# A nanobody against an aldolase helical surface: design review

A phenylalanine on a helix gives this site its character: a flat aromatic patch among mostly polar and charged neighbors. The target is an aldolase from Alphaproteobacteria, possibly a single domain of it, and the binder is a nanobody. Nothing here has been measured in a lab: the structures are predicted, and each effect is called from how a structure prediction model scores the interface.

Target sequence: MADTFKEKGKGEEQKYNLSQELLFKANSRRNKLLGLWLSEQHFGLQGAAAQEYANELVMIDLDAPGIENVIEKIMLDVEKRACKLSEQLLREKIAELQKVAENQVKNEE

Starting nanobody sequence: EVQLVESGGGLVQAGGSLRLSCVASGIDLRKNIMAWYRQPPGNERDWVATIFLSTIGYADSVKGRFTVSRDNAKNTLYLQMNSLEPEDTATYYCWDQKNKIWGQGTLVTVSS

Folding the sequences together gives this model.
Amino acid sequence: MADTFKEKGKGEEQKYNLSQELLFKANSRRNKLLGLWLSEQHFGLQGAAAQEYANELVMIDLDAPGIENVIEKIMLDVEKRACKLSEQLLREKIAELQKVAENQVKNEE
Amino acid sequence: EVQLVESGGGLVQAGGSLRLSCVASGIDLRKNIMAWYRQPPGNERDWVATIFLSTIGYADSVKGRFTVSRDNAKNTLYLQMNSLEPEDTATYYCWDQKNKIWGQGTLVTVSS
């Protein structure tokens, strides 16, 4: 007979791993969607260039986890490209895309 | 102390295959976000692939040709590289996101 404590511990580890994997997928998806949106709506990037920018945002978050680093990178790009996108509007879009990304990841699993 | 040691690089002809290894110590490879990067001569380090638990992502340039796998018993991450092209010439690094630790790199040279 399997040890009840071992079975409970295994179940809790699986639940924890699932939640961490979903968070990783959702954050990566959010950053990807954000990069594609910025490319289309503000930076005039399409196709491979848009995909490359989106992947760069994903990599920034991986390298230095936290939305603030992603925002800092974007605001520097906005300034370099002379775009009219405020940090407040950017944060509103990030919040919107977080919900979209979480929904997309849940529907895939 | 966290350490990553890459190996398996070398000279290979175009169309060939190589398997790179990254032996990890001081971390639980199963639960960390791990990645492969490469640095072509004279260029910046480029992302190649990321693995976390059962989720693996690949750069478009290597998708379908490169495969990441993990051997938990040996605490080793692998990069299987098939259909190699001269553009794949680079020093390949493994990276542990949690500790921000790189390996020393292993050089892959693909001749035409």
């Amino acid at each position: 007979m399997a040890d009840t404590f071992k079975e409970k511990g295994k179940g809790e580890e699986q639940k924890y791993n699932l939640s961490q994997e979903l968070l990783f997928k959702a954050n990566s998806r959010r950053n990807k969607l954000l990069g594609l949106w910025l490319s289309e709506q503000h930076f005039g990037l399409q196709g491979a260039a848009a995909q490359e920018y989106a992947n760069e945002l994903v990599m920034i978050d991986l390298d230095a986890p936290g939305i603030e680093n992603v925002i800092e990178k974007i605001m520097l790009d906005v300034e370099k490209r002379a775009c009219k996108l405020s940090e407040q509007l950017l944060r509103e879009k990030i919040a919107e895309l977080q919900k979209v990304a979480e929904n997309q990841v849940k529907n895939e699993e | 102390e966290v350490q990553l040691v890459e190996s398996g690089g070398g000279l290979v002809q175009a169309g060939g295959s190589l398997r790179l290894s990254c032996v990890a110590s001081g971390i639980d490879l199963r639960k960390n976000i791990m990645a492969w990067y490469r640095q072509p001569p004279g260029n910046e380090r480029d992302w190649v692939a990321t693995i976390f638990l059962s989720t693996i992502g690949y750069a478009d340039s290597v998708k379908g040709r490169f495969t990441v796998s993990r051997d938990n018993a040996k605490n080793t991450l692998y990069l299987q590289m098939n259909s190699l092209e001269p553009e794949d010439t680079a020093t390949y690094y493994c990276w542990d996101q949690k500790n921000k630790i790189w390996g020393q790199g292993t050089l892959v040279t693909v001749s035409s």

Numbering runs sequentially along each chain, not by an antibody scheme. The phenylalanine is the target's F24. Around it lie the target's E21, K25, S28, R29 and K32, with L62 and D63 on a neighboring stretch. In the starting pose, CDR2 of the nanobody covers E21 and F24, I33 in CDR1 also packs against F24, and CDR3 reaches L62 and D63. Each mutant below is compared with the template, meaning the best design so far.

## 1. L53G + S54R

Both substitutions are in CDR2 of the nanobody. L53 packs against the target's N17 and E21, while S54 hydrogen-bonds to E21 through both its backbone and its side chain. The mutant removes one side chain and puts a long, positive one next to it.

It comes out behind in the prediction, and the template stays as it was. Neither new residue is placed reliably, so its contacts cannot be read. Glycine has no side chain to replace leucine's packing, which may contribute, but the pair does not show which substitution costs more.

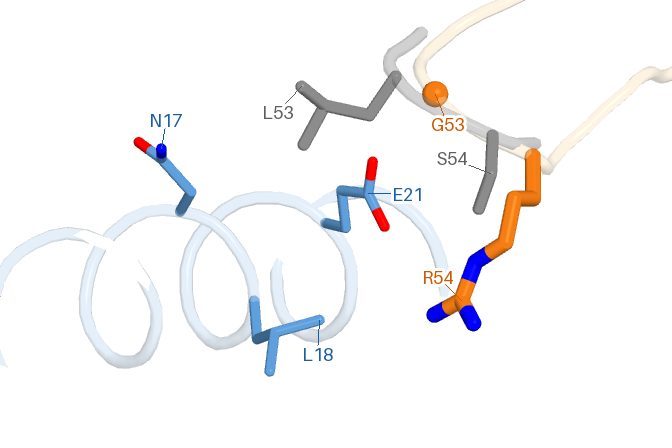
Close-up of L53G and S54R, with the old side chains gray, the new ones orange and the target's N17, L18 and E21 blue. The close-ups each come from a single predicted structure, whose polar contacts are dashed; a bond that most other predictions lack is treated as absent in the text.

## 2. L53R

Here the nanobody's L53 changes alone, from a greasy side chain to a long, positive one. The template's leucine rests on the target's N17 and E21, one polar and one acidic.

Predicted affinity falls, and the template is kept. The model gives no trustworthy position for R53. Opposite charges on R53 and E21 should attract, so simple electrostatics does not explain the loss, and the contacts offer no other answer.

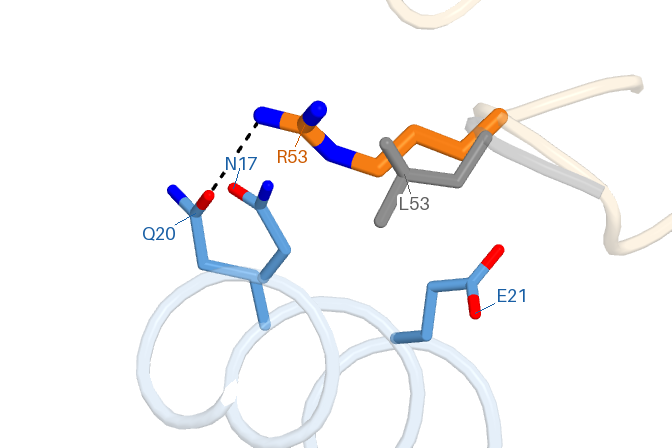
Close-up of L53R near the target's N17, Q20 and E21.

## 3. K31R + T55I

K31, in CDR1 of the nanobody, forms a salt bridge with the target's E13. T55, in CDR2, hydrogen-bonds to E21 through backbone and side chain and also packs on E21, F24 and K25. The first substitution keeps the positive charge; the second trades a small polar side chain for a larger, nonpolar one.

The mutant is predicted to be damaging, and the template remains unchanged. Neither new side chain has a dependable pose. The added bulk of I55 might be hard to fit in this crowded spot, but with two changes made together that is only a possibility.

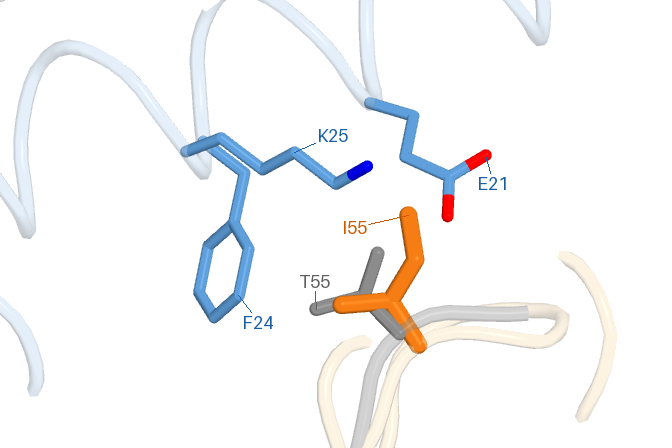
Close-up of T55I, laid onto the earlier design's pose, with the target's E21, F24 and K25.

## 4. S54N + G57I

Both positions are in CDR2. S54 holds the target's E21 with backbone and side-chain hydrogen bonds. G57 has no steady contact with the target. The mutant gives position 54 a larger polar side chain and position 57 a branched, greasy one.

It comes out ahead in the prediction and becomes the template, so N54 and I57 are carried forward. N54 keeps the backbone hydrogen bond to E21 but not the side-chain one, while I57 now packs on F24. Elsewhere, the nanobody's Y37 gains a hydrogen bond to D63 and W47 gains packing on L62. New nonpolar contact with F24 is a plausible source of the gain, though the two substitutions are not separated.

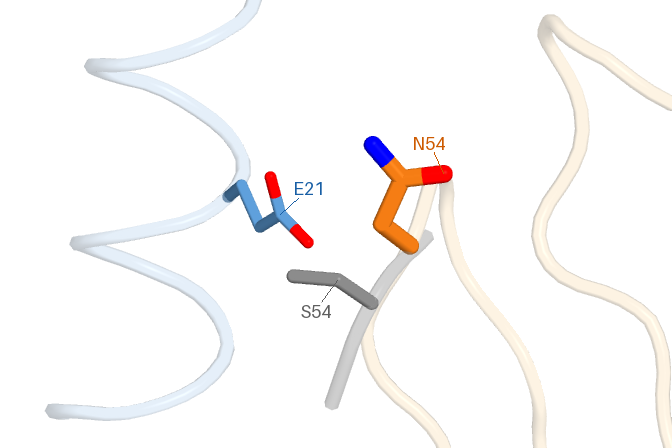
Close-up of S54N beside the target's E21.

## 5. K100R

K100 lies in CDR3. It hydrogen-bonds to the backbone of the target's D63 in the starting design, but makes no steady contact in the current template. Arginine keeps the positive charge on a differently shaped side chain.

The substitution is predicted to be tolerated, with little change either way; the template keeps K100. R100 only grazes D63. Since the charge is conserved and neither residue is firmly engaged here, a near-neutral result is unsurprising.

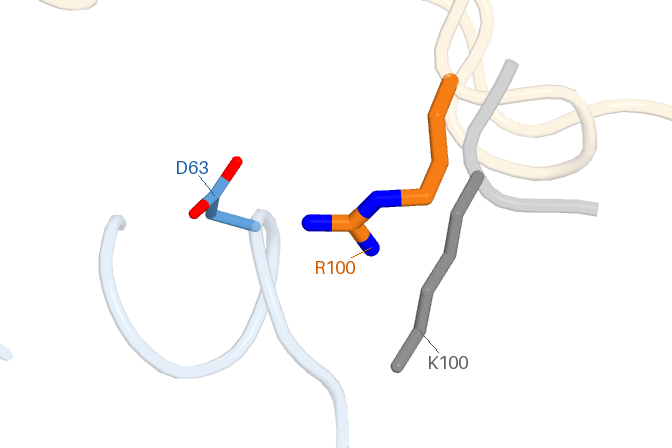
Close-up of K100R beside the target's D63.

## 6. T50A + F52W

These are two more CDR2 positions. T50 packs on the target's F24 and L62; F52 lies against Q20, E21 and F24. One side chain shrinks and loses its hydroxyl, while the other remains aromatic and grows.

Predicted affinity rises, and A50 and W52 join the template. A50 still packs on L62, and W52 on Q20 and F24. I57 also picks up packing on K25 and S28, although the nanobody's K63 now sits close to R29, which has the same charge. The larger aromatic surface of tryptophan may suit F24, but the smaller residue at 50 could equally be part of the improvement.

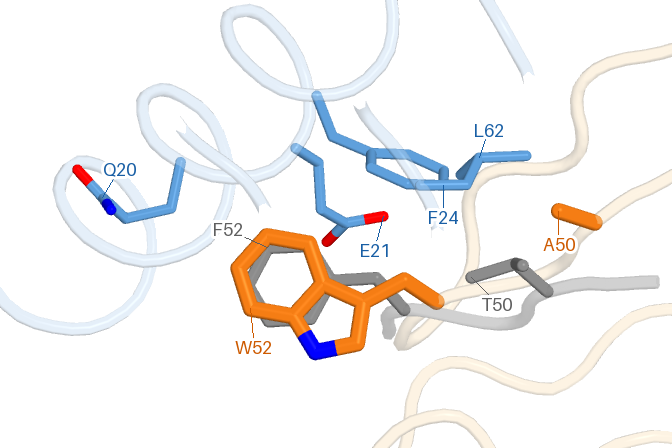
Close-up of T50A and F52W with the target's Q20, E21, F24 and L62.

## 7. L53E

Position 53 is still leucine in the template, now packing on the target's E21 alone. This mutant replaces it with a negatively charged residue.

The substitution is predicted to be strongly damaging, and L53 stays. The model finds no reliable placement for E53. Two acidic side chains so near each other would be expected to repel, which is a reasonable explanation for the large loss.

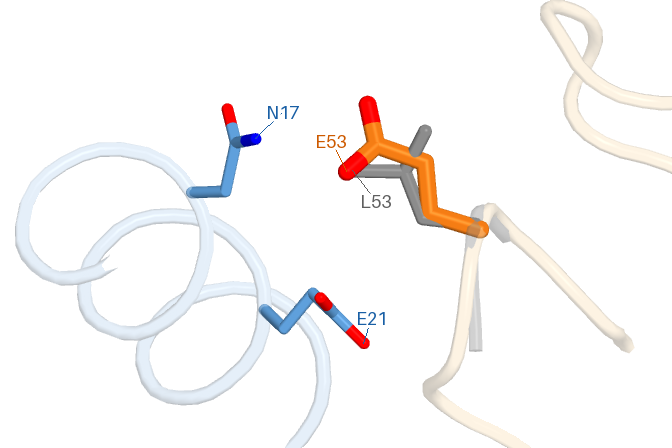
Close-up of L53E, laid onto the earlier design's pose, with the target's N17 and E21.

## 8. T55V + A59I

T55 in CDR2 makes both backbone and side-chain hydrogen bonds to the target's E21 and packs on E21, F24 and K25. A59, at the far end of the same loop, has only slight contact with N55. Valine is close to threonine in size but lacks its hydroxyl; isoleucine is much larger than alanine.

The pair comes out about level with the template, which is left as it was. V55 keeps the packing but neither hydrogen bond, and I59 touches N55 no more firmly than alanine did. N54 gains a hydrogen bond to E21, while I57 loses its packing on K25. The new bond from N54 may offset some of what V55 gives up.

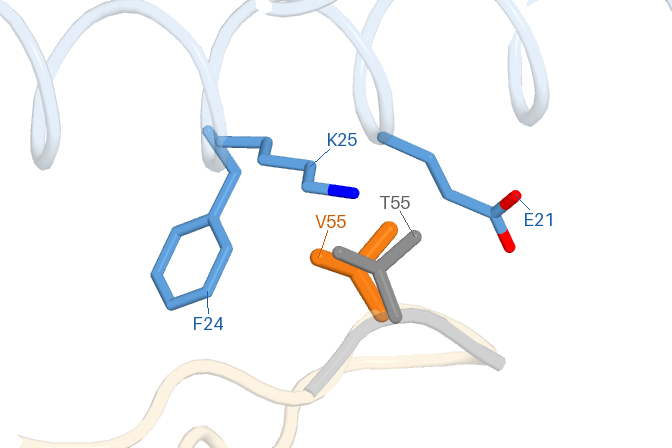
Close-up of T55V with the target's E21, F24 and K25.

## 9. L53R

The nanobody's L53 is again changed to arginine, this time with A50, W52, N54 and I57 around it. The leucine being replaced packs on the target's E21.

This time the mutant comes out ahead in the prediction, and R53 enters the template. It hydrogen-bonds to N17 and packs on both N17 and E21. A positive side chain beside acidic E21 makes chemical sense. The same substitution lost in the starting design, so its value appears to depend on the surrounding CDR2 residues, though which of them matters is not known.

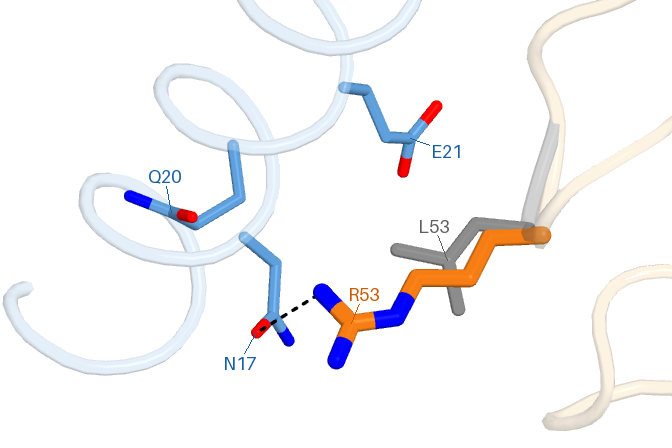
Close-up of L53R with the target's N17, Q20 and E21.

## 10. W52F

This mutant returns CDR2 position 52 to the phenylalanine of the starting design while leaving every other accepted change in place. W52 packs on the target's Q20, E21 and F24.

Predicted affinity falls, so W52 stays. F52 still touches the same three residues. R53 gains a hydrogen bond to Q20 and Q97 gains packing on P65, but T55 loses its side-chain hydrogen bond to E21 and I57 its packing on K25. Tryptophan's larger aromatic surface probably covers this patch better, even though the list of partners is unchanged.

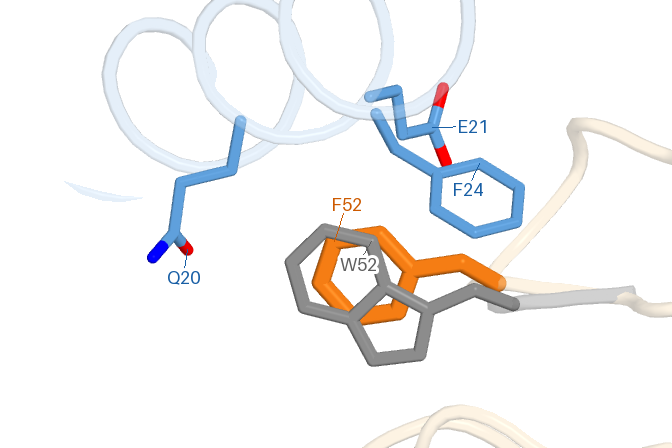
Close-up of W52F with the target's Q20, E21 and F24.

## 11. N54I

N54 in CDR2 makes a hydrogen bond to the target's E21 through its backbone. The substitution replaces its polar side chain with a branched, greasy one.

The mutant is predicted to be damaging, and N54 is retained. I54 has only marginal contact with E21, and the backbone hydrogen bond is gone. A nonpolar side chain is a poor match for the charged end of a glutamate, which may be why the loop no longer holds there.

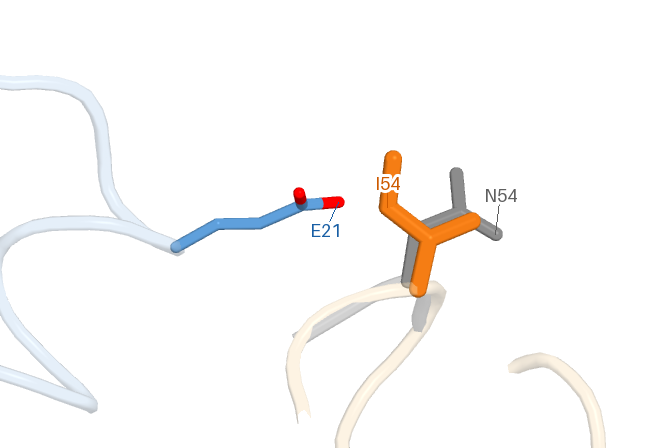
Close-up of N54I beside the target's E21.

## 12. I57L

I57, in CDR2, packs on the target's F24, K25 and S28. Leucine has the same size and greasiness but branches at a different point.

It comes out behind in the prediction, and I57 remains. L57 contacts the same three residues; the only recorded loss is T55's packing on E21. The contacts explain little here, though a difference in side-chain shape could matter.

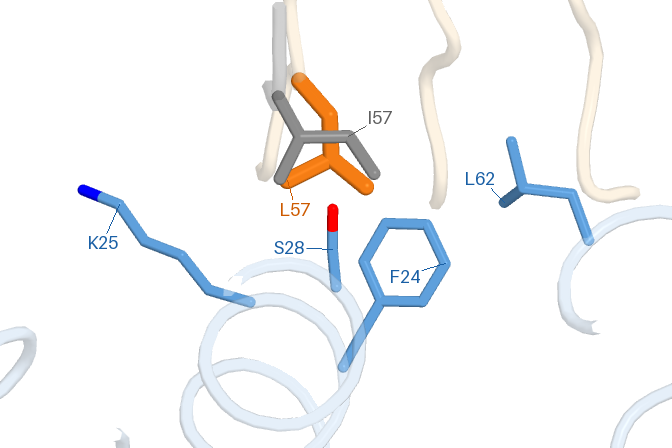
Close-up of I57L with the target's F24, K25, S28 and L62.

## 13. A50T + Q97R

A50 in CDR2 packs on the target's L62. Q97 in CDR3 hydrogen-bonds through its side chain to the backbone of D63. The mutant restores the original threonine at 50 and adds a positive charge at 97.

Predicted affinity falls sharply, and the template is kept. T50 makes only light contact with F24 and L62. R97 packs on D63 and hydrogen-bonds to the backbone of L62, so it is not short of contacts itself. Yet I33 loses F24, Y37 loses M59 and T55 loses E21, with only new packing of I57 on L62 in return. The bulkier side chains may have shifted the fit, but the blame cannot be divided.

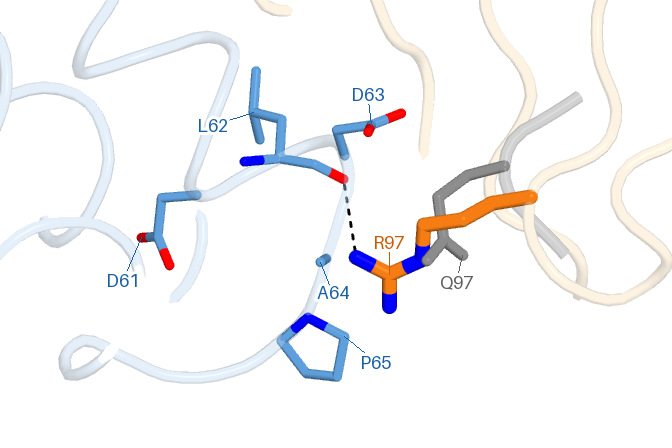
Close-up of Q97R with the target's D61, L62, D63, A64 and P65.

## 14. W95H

W95 in CDR3 packs on the target's L62 and D63. Histidine is also aromatic, but smaller and more polar.

The substitution is predicted to be damaging, so W95 is kept. H95 just brushes D63 and no longer packs on L62; new packing of Q97 on P65 does not make up the difference. The likely cause is the loss of a broad nonpolar surface against leucine.

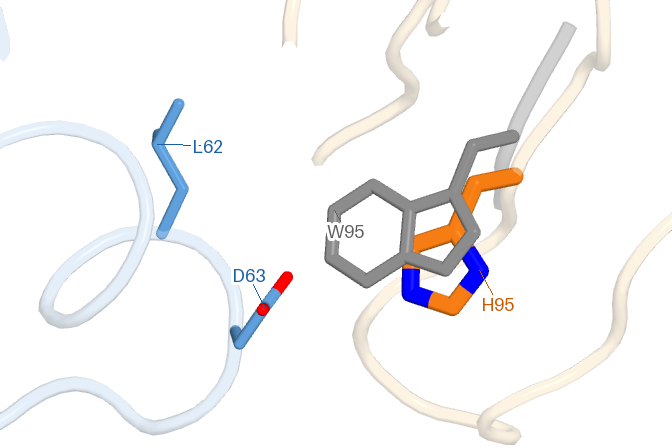
Close-up of W95H with the target's L62 and D63.

## 15. I33F

I33 is the CDR1 residue that packs on the target's F24. Phenylalanine would place a second aromatic ring near the first, at the cost of a larger side chain.

The mutant comes out far behind in the prediction, and I33 stays. F33 has no dependable pose. Aromatic pairing might seem attractive, but the extra bulk probably does not fit at this point.

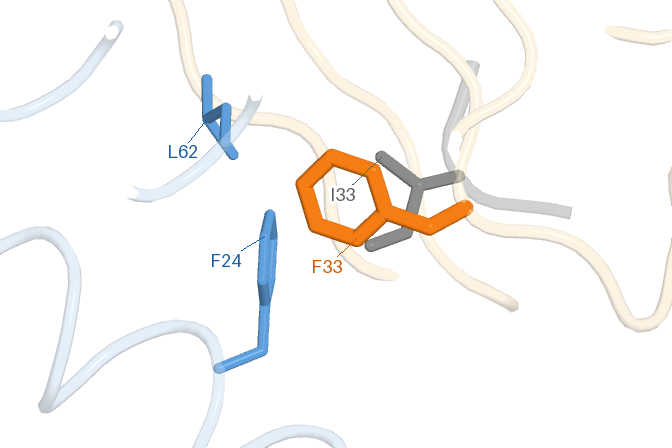
Close-up of I33F with the target's F24 and L62.

## 16. W52F + K100N

The W52F substitution returns, now with a change in CDR3. W52 packs on the target's Q20, E21 and F24. In this template K100 forms a salt bridge with D63 and also hydrogen-bonds to its backbone. Asparagine is shorter and uncharged.

Predicted affinity drops by a large margin, and the template is unchanged. F52 keeps its three partners, but N100 has no steady target contact, and Q97 loses its hydrogen bond to the backbone of D63. W52F alone, on this same template, costs less, so K100N probably adds to the damage, consistent with losing a charge opposite D63.

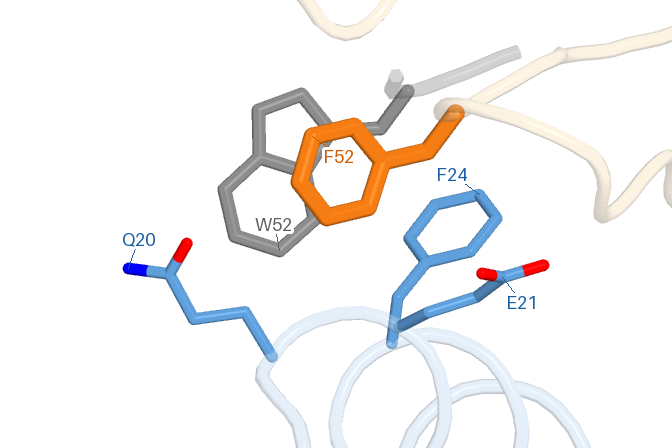
Close-up of W52F with the target's Q20, E21 and F24.

## 17. N54V + Q97K

N54 contributes its backbone hydrogen bond to the target's E21, and Q97 its side-chain hydrogen bond to the backbone of D63. The mutant places a nonpolar residue at 54 and a positive one at 97.

It is predicted to be severely damaging, and neither change is carried forward. No reliable contacts can be assigned to V54 or K97. A greasy side chain at 54 again seems poorly suited to E21, but the share owed to Q97K is unknown.

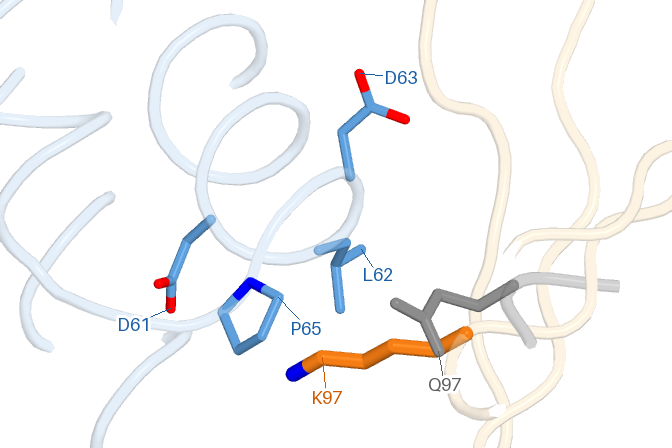
Close-up of Q97K with the target's D61, L62, D63 and P65.

## 18. I57E

I57 packs on the target's F24, K25 and S28. This substitution exchanges that greasy side chain for a negative one, in a neighborhood that also contains the target's R29 and K32.

The mutant is predicted to be advantageous, and E57 enters the template. It forms salt bridges with R29 and K32 and packs on K25, S28 and K32. D46 gains packing on N55, W47 on K32 and A50 on F24, while Q97 loses its hydrogen bond to D63's backbone. An acid facing a cluster of basic residues is the likely advantage, apparently outweighing the lost contact between position 57 and F24.

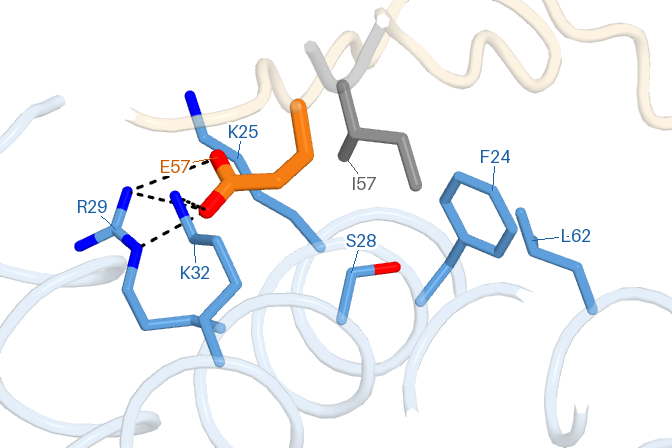
Close-up of I57E with the target's F24, K25, S28, R29, K32 and L62.

## 19. A59L

A59, near the end of CDR2, lightly touches the target's N55. Leucine adds a much larger nonpolar side chain.

Predicted affinity falls steeply, and A59 stays. L59 gains no firmer hold on N55. Meanwhile D46 loses its hydrogen bond and packing with N55, and W47 its packing on K32, although Q97 regains its hydrogen bond to the backbone of D63. The added bulk may push apart neighbors that were well placed.

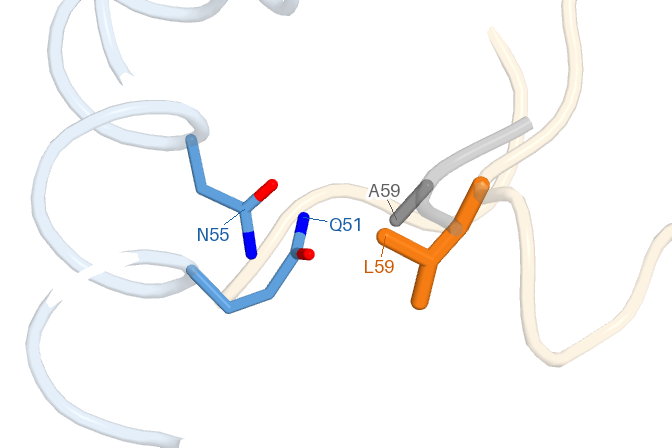
Close-up of A59L with the target's Q51 and N55.

## The final design

The best design is the one carrying T50A, F52W, L53R, S54N and G57E relative to the start. It is predicted to be far better than the starting nanobody, with a confidently modeled interface; whether it binds in reality is unknown.

Final nanobody sequence: EVQLVESGGGLVQAGGSLRLSCVASGIDLRKNIMAWYRQPPGNERDWVAAIWRNTIEYADSVKGRFTVSRDNAKNTLYLQMNSLEPEDTATYYCWDQKNKIWGQGTLVTVSS

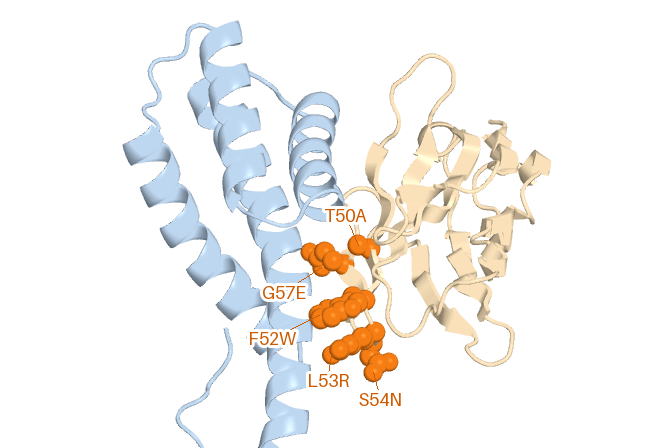
The whole final complex, with the target pale blue, the nanobody pale orange and the side chains that differ from the start shown as orange spheres.

## What this target wants from a binder

The predictions favor a broad aromatic side chain over the target's Q20, E21 and F24. Tryptophan at 52 does this, and going back to phenylalanine costs predicted affinity. I33 supports the same patch from CDR1, where phenylalanine is strongly disfavored.

Next to acidic E21, avoid a negative charge at 53. Arginine is favored there only in the later CDR2 context. At 54, asparagine with its backbone hydrogen bond is preferred; isoleucine is worse, and valine was tried only in a losing pair. Threonine at 55 is a sound choice. Valine was tolerated alongside A59I, so its side-chain hydrogen bond may not be essential.

Facing K25, R29 and K32, position 57 favors glutamate over isoleucine, and isoleucine over leucine. Around L62 and D63, keep the wide surface of W95 and a positive charge at 100: arginine was tolerated there in an earlier template, while asparagine appeared harmful in a pair. Q97 is best left alone for now, since both of its replacements failed only in combination.

Finally, keep crowded positions small. Leucine at 59 is strongly disfavored, although isoleucine was tolerated earlier in a pair. Alanine at 50 belongs to the best design, but its own contribution was never isolated.